# Fitting a minibinder to a PIN family toxin

A tyrosine on a target strand marked this site, offering a binder an aromatic ring to lean against and neighbouring backbone to pair with. The target was the PIN family toxin component of a toxin-antitoxin system from a Chloroflexota bacterium.

Target sequence: MTKFVTAVFDTNILVRLRLAKSKAIRKLWDALLAGEFELITSESILAELDRVLHYPRIFDSNRLSDESVAEFIDTLRRKAVLIEELYEVWRVDEDETDNMFLAAALETYADYLVSEDKHLRAIKYYHGVQIVGLAQFQKEIGL

Starting minibinder, 82 residues: MTKEELEKELDIKRKEKMELARQALAVSNIADDVKYKGDESAPNYIPQSSENYDPEKAKELWAQVEQVFKEKAELQEQIKKL

Modelled complex:
């Protein structure tokens, strides 16, 4: 499958992929594995994901293990395009971690940043990147 | 068009979108909220100079980016219907 759409996912979307609690999320994971879109990520984003997956509210409640978290992150490294993190962005003051998603999207001219975060969603369009929610992204890639 | 022909057109549009976005950013004033840490000879470097700022050109280029994006979406819909 030729990769026609590129997207950065925020940490919350990545957490939802790991937890796989809805049919919509499982279909999105299958689409990533099948190469139906290109995920863009970075070591900083993966480090944030690792940290968040270890919050007791998430880690304990979903019976995760260190091994299963590491395996998920390794899968993302193999399936996604890892950027060099050559850009720094200061667009969102309220949550500095949101800027790393914008930076990753800018560095690669990504089509989408997928997020449900209100601060990112309020931007709507950042230097050629469309900031959309999960439902809209799934519609755009034919899910 | 066949699926193969549509996918070839999508790849062309993807490359067109990337180049137009690069050109648009080069004439956009992004230095206020963006800093580049890499080598300026890198192919994805976006020049960060207010001397290049051309808001009318930027508007034209961003409109072209939006048009290419619409064309990509239409091609993706055609593939979905196959």
């Amino acid at each position: 499958m030729t990769k026609f759409v590129t997207a950065v996912f925020d940490t919350n979307i990545l957490v939802r992929l790991r937890l796989a609690k809805s049919k919509a999320i499982r279909k999105l994971w299958d689409a990533l594995l099948a190469g139906e879109f290109e995920l863009i990520t970075s070591e900083s984003i993966l480090a944030e994901l690792d940290r968040v997956l270890h919050y007791p509210r998430i880690f304990d409640s979903n019976r995760l293990s260190d091994e299963s978290v590491a395996e998920f992150i390794d899968t993302l490294r193999r399936k996604a395009v890892l950027i060099e993190e050559l850009y720094e962005v200061w667009r969102v003051d309220e949550d500095e971690t949101d800027n790393m998603f914008l930076a990753a999207a800018l560095e690669t001219y990504a089509d989408y940043l997928v997020s449900e975060d209100k601060h990112l969603r309020a931007i709507k369009y950042y230097h050629g990147v469309q900031i959309v929610g999960l439902a809209q992204f799934q519609k755009e890639i034919g899910l | 068009m066949t699926k193969e022909e549509l996918e070839k057109e999508l790849d062309i549009k993807r490359k067109e979108k990337m180049e137009l976005a690069r050109q648009a950013l080069a004439v956009s004033n992004i230095a206020d909220d963006v800093k580049y840490k890499g080598d300026e000879s890198a192919p994805n470097y976006i020049p960060q100079s207010s001397e290049n700022y051309d808001p009318e050109k930027a508007k034209e280029l961003w409109a072209q980016v939006e048009q290419v994006f619409k064309e990509k979406a239409e091609l993706q819909e055609q593939i979905k219907k196959l």

All structures and effects on binding came from computational prediction, not measurement. Each mutant was built on and compared with the template, the best design up to that point. Mutated residues always belong to the binder, and their contact partners to the target.

## The helical face

The first mutant had tyrosine in place of Leu25, lysine in place of Phe69 and lysine in place of Gln76. Leu25, on the first helix, had touched target Leu106, Tyr109 and His127. On the second, Phe69 had lain against Asp111, Tyr112 and Gln130, while Gln76 grazed Phe4, Val5 and Glu140. Owing to these mutations, the predicted complex strengthened, and this became the template.

Tyr25 met Tyr87 and Leu106 and hydrogen-bonded to the Leu106 backbone. Lys69 touched Tyr109 and formed a salt bridge with Asp111, while Lys76 found no lasting partner. The new polar pairings plausibly helped, but the whole binder also shifted, bringing its Arg14 to target Glu38, so no single mutation could be credited.

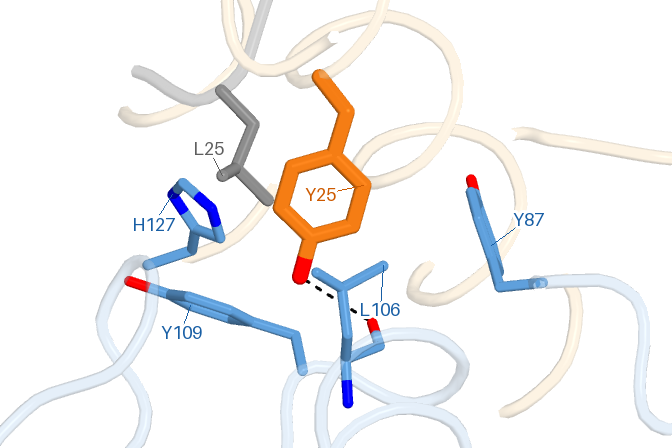
Tyrosine in place of Leu25 near target Tyr87 and Leu106, with the old side chain gray, the new one orange and target residues blue. Dashes in these pictures mark polar contacts in a single prediction; the description keeps to bonds found in a majority of the models.

## The strand and its flanking helices

Next came glutamine in place of Lys35, a strand residue that paired backbones with target Glu88 and rested against Trp90. Due to this mutation, the modelled interaction was neither reinforced nor undermined, and the template stayed. Glutamine kept these contacts, suggesting that the charge was dispensable.

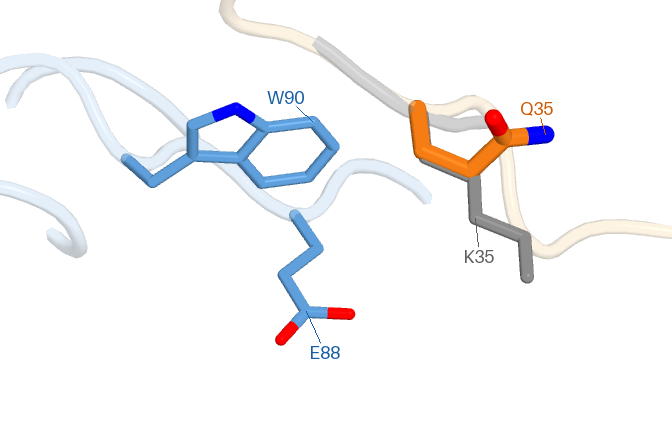
Glutamine in place of Lys35, beside target Glu88 and Trp90.

Another mutant combined asparagine in place of Asp33, proline in place of Lys35 and lysine in place of Glu66. Asp33 had extended the backbone pairing to target Trp90 and hydrogen-bonded to Tyr126 and His127, while Glu66 brushed Tyr109. With these in place, predicted binding fell steeply, and no reliable binding arrangement emerged. Proline lacks the amide hydrogen used in strand pairing, making it a suspect, though it was not tested alone.

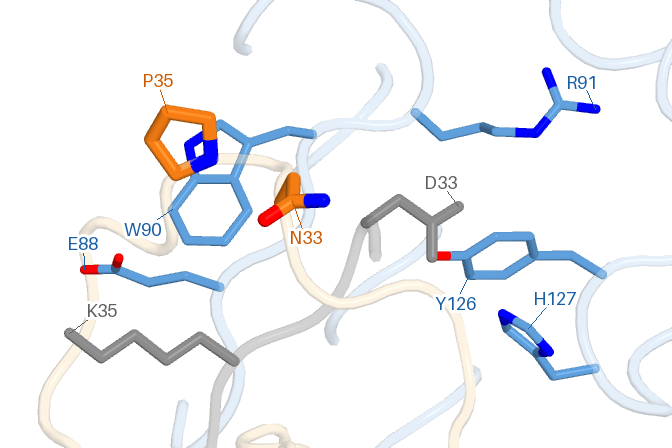
Asparagine in place of Asp33 and proline in place of Lys35, overlaid on the template's pose near target Glu88, Trp90 and Tyr126.

Arginine was then tried in place of Lys76, which had no regular partner. For predicted binding to the target, this was very harmful. The binder could not be placed with confidence, a result the contacts did not explain.

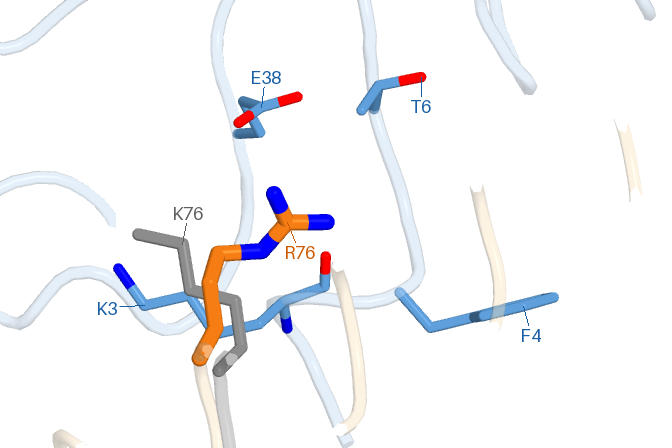
Arginine in place of Lys76, overlaid on the template's pose near target Phe4 and Glu38.

Lysine in place of Tyr25 came with leucine in place of Asp33 and methionine in place of Tyr36. Both tyrosines had touched target Tyr87, Tyr36 also met Leu86, and Asp33 bonded to Tyr126 and His127. With these introduced, the binder's computed affinity fell sharply. Its position became uncertain, perhaps because aromatic packing and polar bonds were removed together.

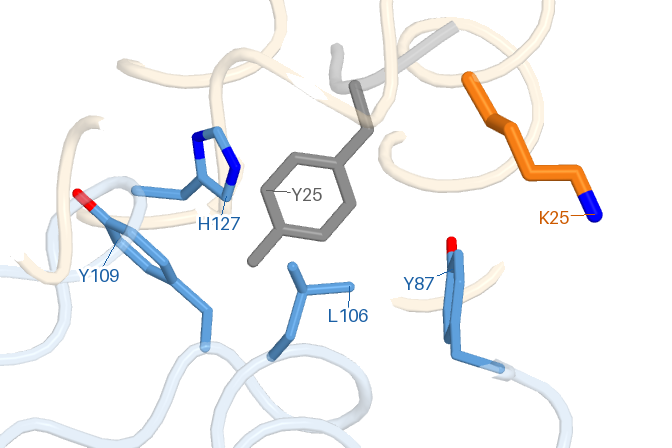
Lysine in place of Tyr25, overlaid on the template's pose near target Tyr87 and Leu106.

The second helix then received alanine in place of Glu66, arginine in place of Lys69 and leucine in place of Lys80. Only Lys69 had held firm contacts, with target Tyr109 and Asp111. Owing to these mutations, the modelled complex weakened greatly and had no dependable geometry. Arginine keeps the positive charge, so the cause was unclear.

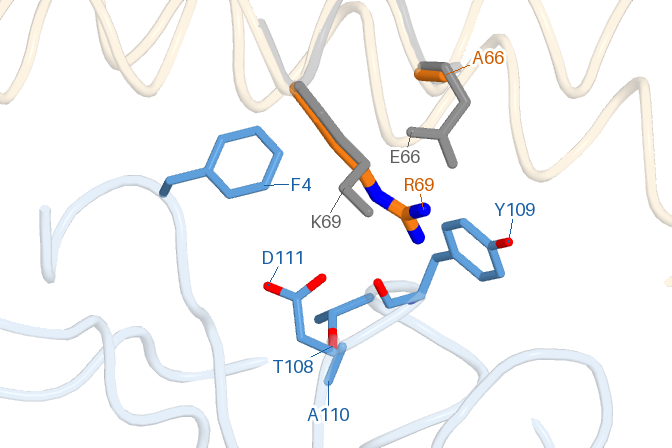
Arginine in place of Lys69 and alanine in place of Glu66, overlaid on the template's pose near target Tyr109 and Asp111.

Phenylalanine in place of Tyr36, which lay against target Leu86 and Tyr87, was paired with serine in place of Lys69, the partner of Asp111. Due to this pair, the predicted interaction was severely undermined, leaving no trustworthy structure. Serine cannot form a salt bridge, although the missing tyrosine hydroxyl may also have mattered.

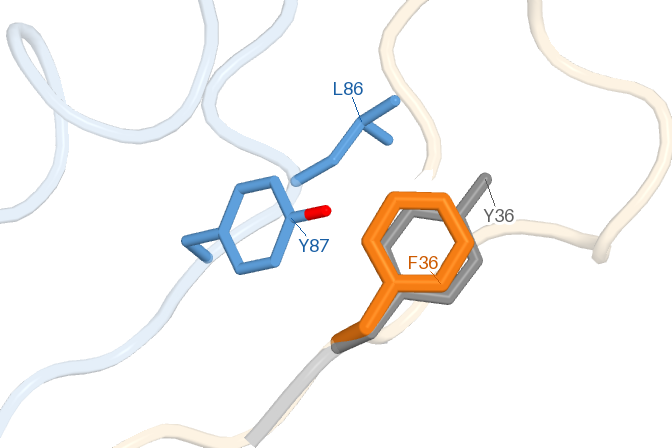
Phenylalanine in place of Tyr36, beside target Leu86 and Tyr87.

The next mutant carried phenylalanine in place of Tyr25, alanine in place of Val34 and arginine in place of Glu77. Tyr25 and Val34 had shared target Tyr87 and Leu106, whereas Glu77 lacked a stable contact. With these in place, computed binding fell a long way, and the docking was unresolved. Losing the hydroxyl and shrinking the valine may have loosened that cluster.

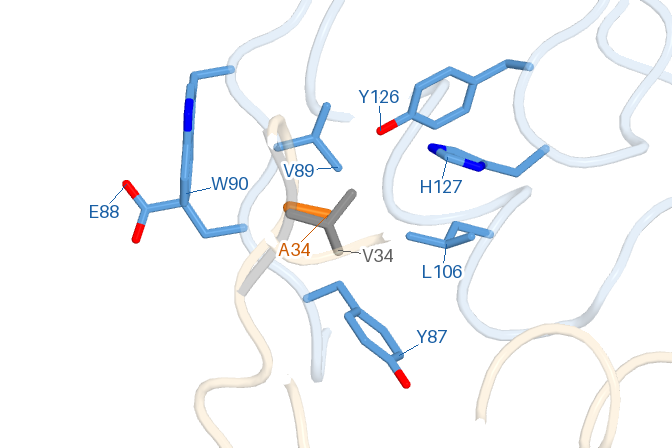
Alanine in place of Val34, near target Tyr87, Val89 and Leu106.

Arginine went in place of Lys35, opposite target Glu88 and Trp90. For modelled binding, the mutation was highly harmful, and no convincing complex formed. The contacts offered no reason, since arginine preserves both charge and backbone bonding groups.

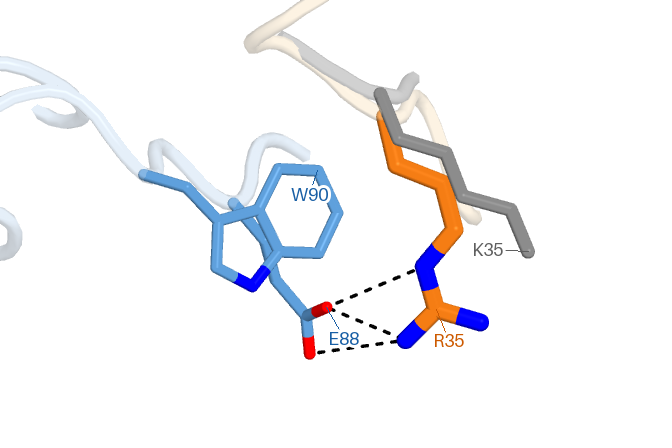
Arginine in place of Lys35, beside target Glu88 and Trp90.

Phenylalanine in place of Val34, which sat against target Tyr87 and Leu106, accompanied asparagine in place of the unengaged Glu77. With these introduced, predicted affinity fell heavily, and the binder's placement was doubtful. The ring may have been too bulky for the valine's space. The first mutant remained the template.

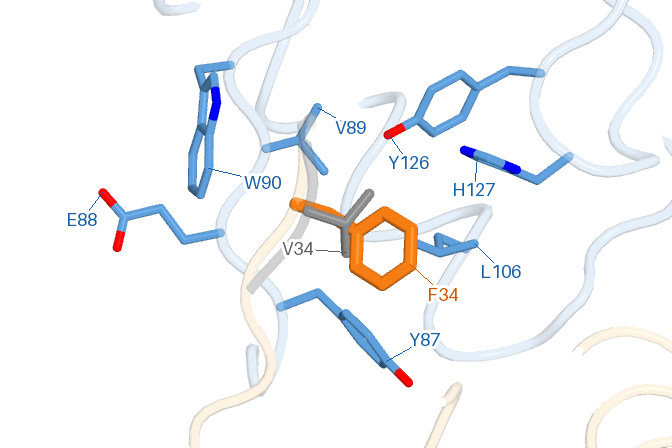
Phenylalanine in place of Val34, near target Tyr87, Val89 and Leu106.

## The second helix near the target's amino terminus

Methionine was put in place of Lys72, which had formed a salt bridge with target Glu38. Owing to this mutation, the computed complex strengthened, giving a new template. Met72 settled against Phe4, while binder Lys17 let go of Tyr109. A flexible nonpolar chain on an aromatic ring was apparently worth more here than the ion pair.

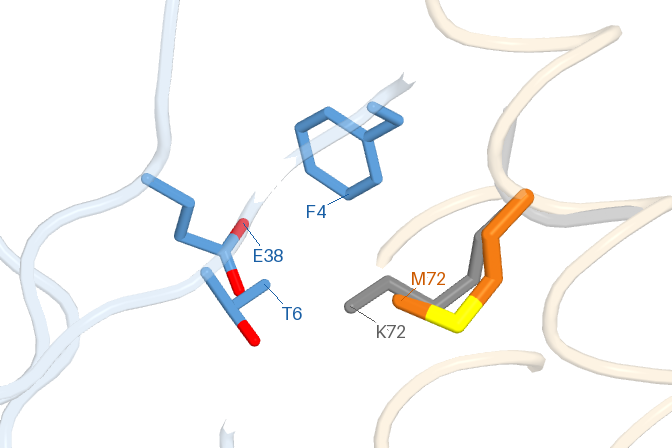
Methionine in place of Lys72, near target Phe4, Thr6 and Glu38.

## The loops and the rim

Two loop positions changed together, with glycine in place of Ala31, which skimmed target His127, and glycine in place of Ala42, which had no consistent partner. Due to these mutations, the predicted interaction was reinforced, and both were carried forward. Neither glycine held the target, but the backbone of binder Ile30 gained a hydrogen bond to His127 as Asp33 lost its bond to Tyr126. Added backbone freedom may have let a loop settle differently.

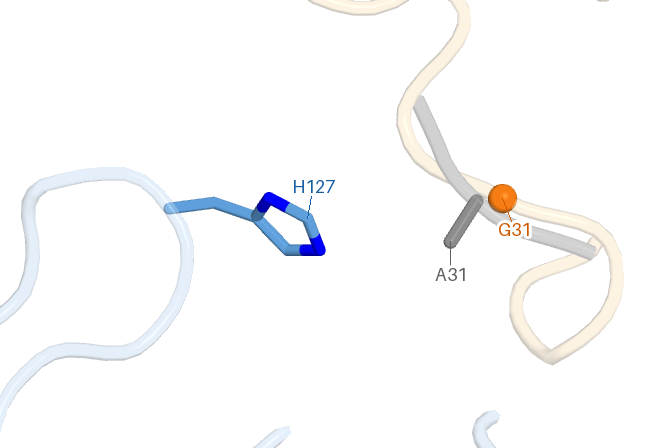
Glycine in place of Ala31, near target His127.

Arginine in place of Lys35, still facing target Glu88 and Trp90, was tried on this newer template. With it in place, modelled binding stayed level, and it was not kept. Arg35 retained the contacts and added a salt bridge to Glu88. Its earlier failure therefore probably reflected the surrounding sequence or prediction uncertainty.

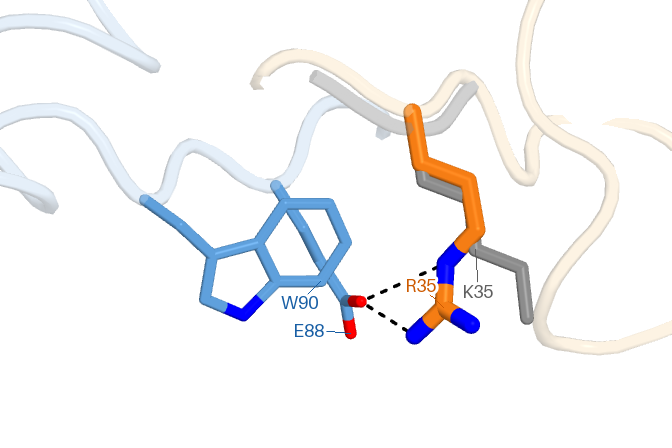
Arginine in place of Lys35, with target Glu88 and Trp90.

Methionine followed in place of Glu77, which by now lightly touched target Thr2. For predicted binding, this was inconsequential, and the template stood. Met77 also only grazed Thr2, probably too peripheral a contact to matter, although binder Lys80 gained a salt bridge to Glu36.

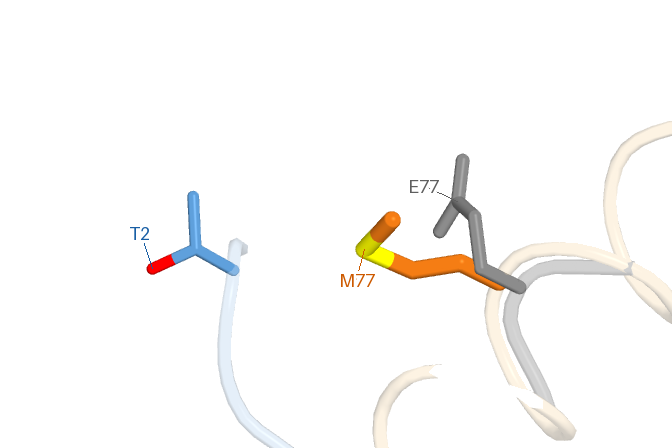
Methionine in place of Glu77, near target Thr2.

## Around target Leu86 and Tyr87

Phenylalanine was introduced in place of Gln48, a loop residue without a persistent contact. With this mutation introduced, the binder's expected affinity rose, and the mutant became the template. Phe48 reached target Tyr87, likely helping by covering more of that ring.

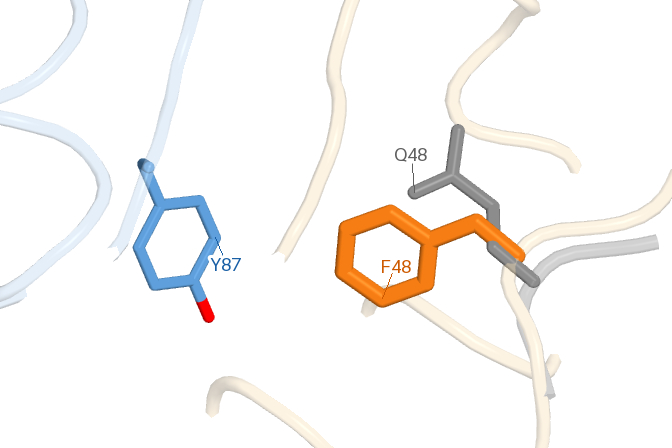
Phenylalanine in place of Gln48, beside target Tyr87.

Threonine in place of Lys37 came with glutamine in place of Glu77. Lys37 had paired backbones with target Leu86 and formed a salt bridge with Glu88, while Glu77 rested on Thr2. After these mutations, the predicted complex stayed intact as before, and the template was unchanged. Thr37 kept the pairing and added a hydrogen bond to the Leu86 backbone, and Gln77 bonded to Thr2, perhaps offsetting the lost salt bridge.

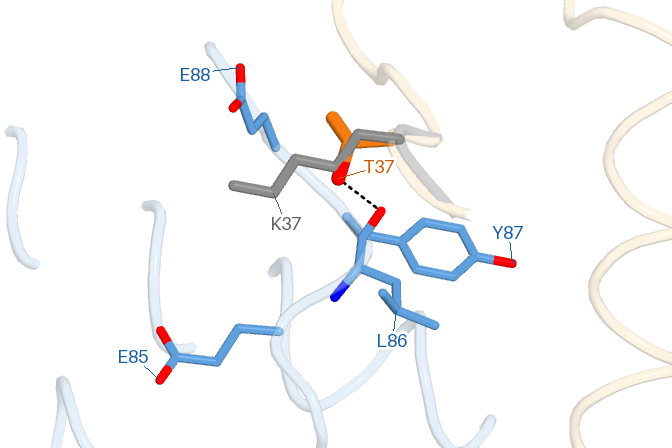
Threonine in place of Lys37, near target Leu86 and Glu88.

Leucine in place of Tyr25 was combined with serine in place of Phe48. Both rings had touched target Tyr87, and Tyr25 also bonded to Leu106. Due to this pair, the computed interaction was undermined, and the mutant was set aside. Leu25 made only glancing contacts and Ser48 none that lasted, suggesting a cost to uncovering Tyr87 and losing the hydrogen bond.

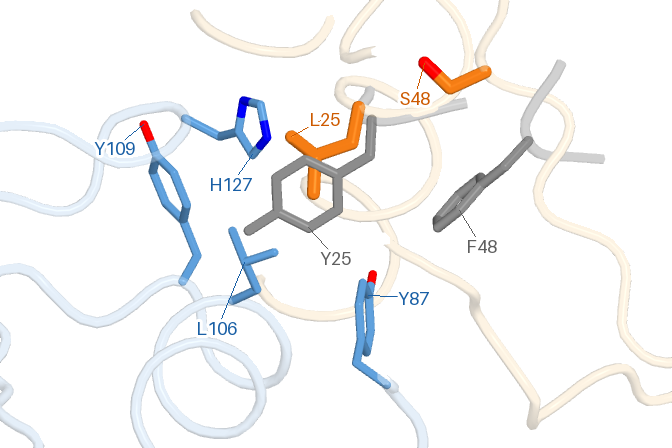
Leucine in place of Tyr25 and serine in place of Phe48, near target Tyr87 and Leu106.

Alanine was tested in place of Tyr36, which covered target Leu86 and Tyr87. With alanine in place, predicted binding fell, so the template was retained. Ala36 still touched Tyr87 but not Leu86, and binder Val34 lost Tyr87. The large side chain seemed to supply packing and support its neighbour's.

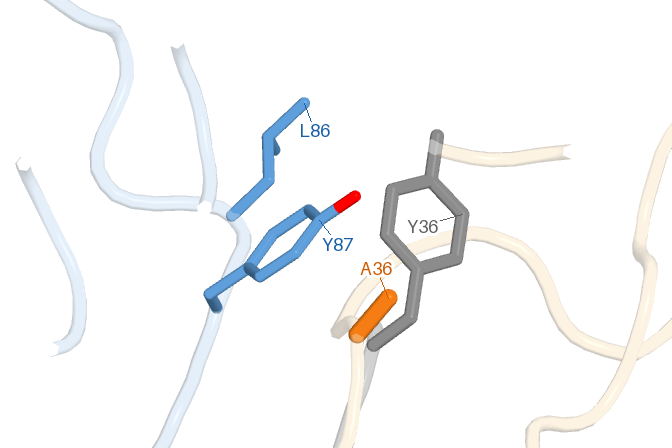
Alanine in place of Tyr36, beside target Leu86 and Tyr87.

## The whole interface

The best design carried Tyr25, Gly31, Gly42, Phe48, Lys69, Met72 and Lys76 as its mutations. It was predicted to bind far better than the starting design, through a confidently modelled interface.

Final sequence: MTKEELEKELDIKRKEKMELARQAYAVSNIGDDVKYKGDESGPNYIPFSSENYDPEKAKELWAQVEQVKKEMAELKEQIKKL

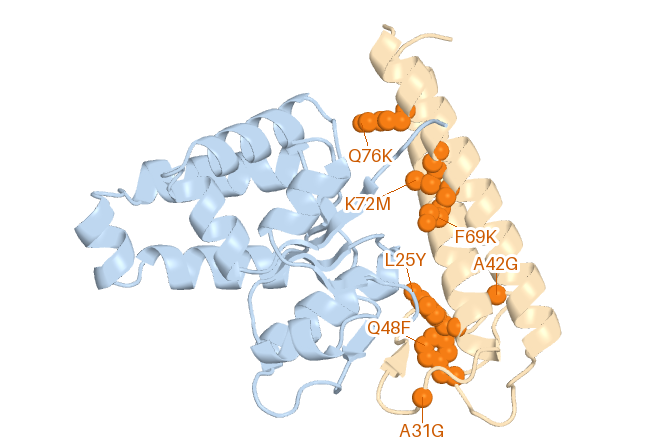
The final complex, with the target pale blue, the binder pale orange and side chains that differ from the start as orange spheres.

The predictions favored a binder whose residues 33, 35 and 37 paired backbones with target Trp90, Glu88 and Leu86, with some side-chain freedom at 35 and 37. Around target Tyr87 and Leu106, they favored aromatic rings at 36 and 48, a compact valine at 34 and a hydrogen-bonding tyrosine at 25. On the second helix, they favored methionine at 72 against target Phe4 and designs with lysine at 69 opposite Asp111. The loop glycines at 31 and 42 helped as a pair.

The predictions argued against stripping the rings around Tyr87 and, less certainly because other mutations came along, against proline in the strand or resizing Val34. Even exchanging lysine for arginine was not reliably tolerated.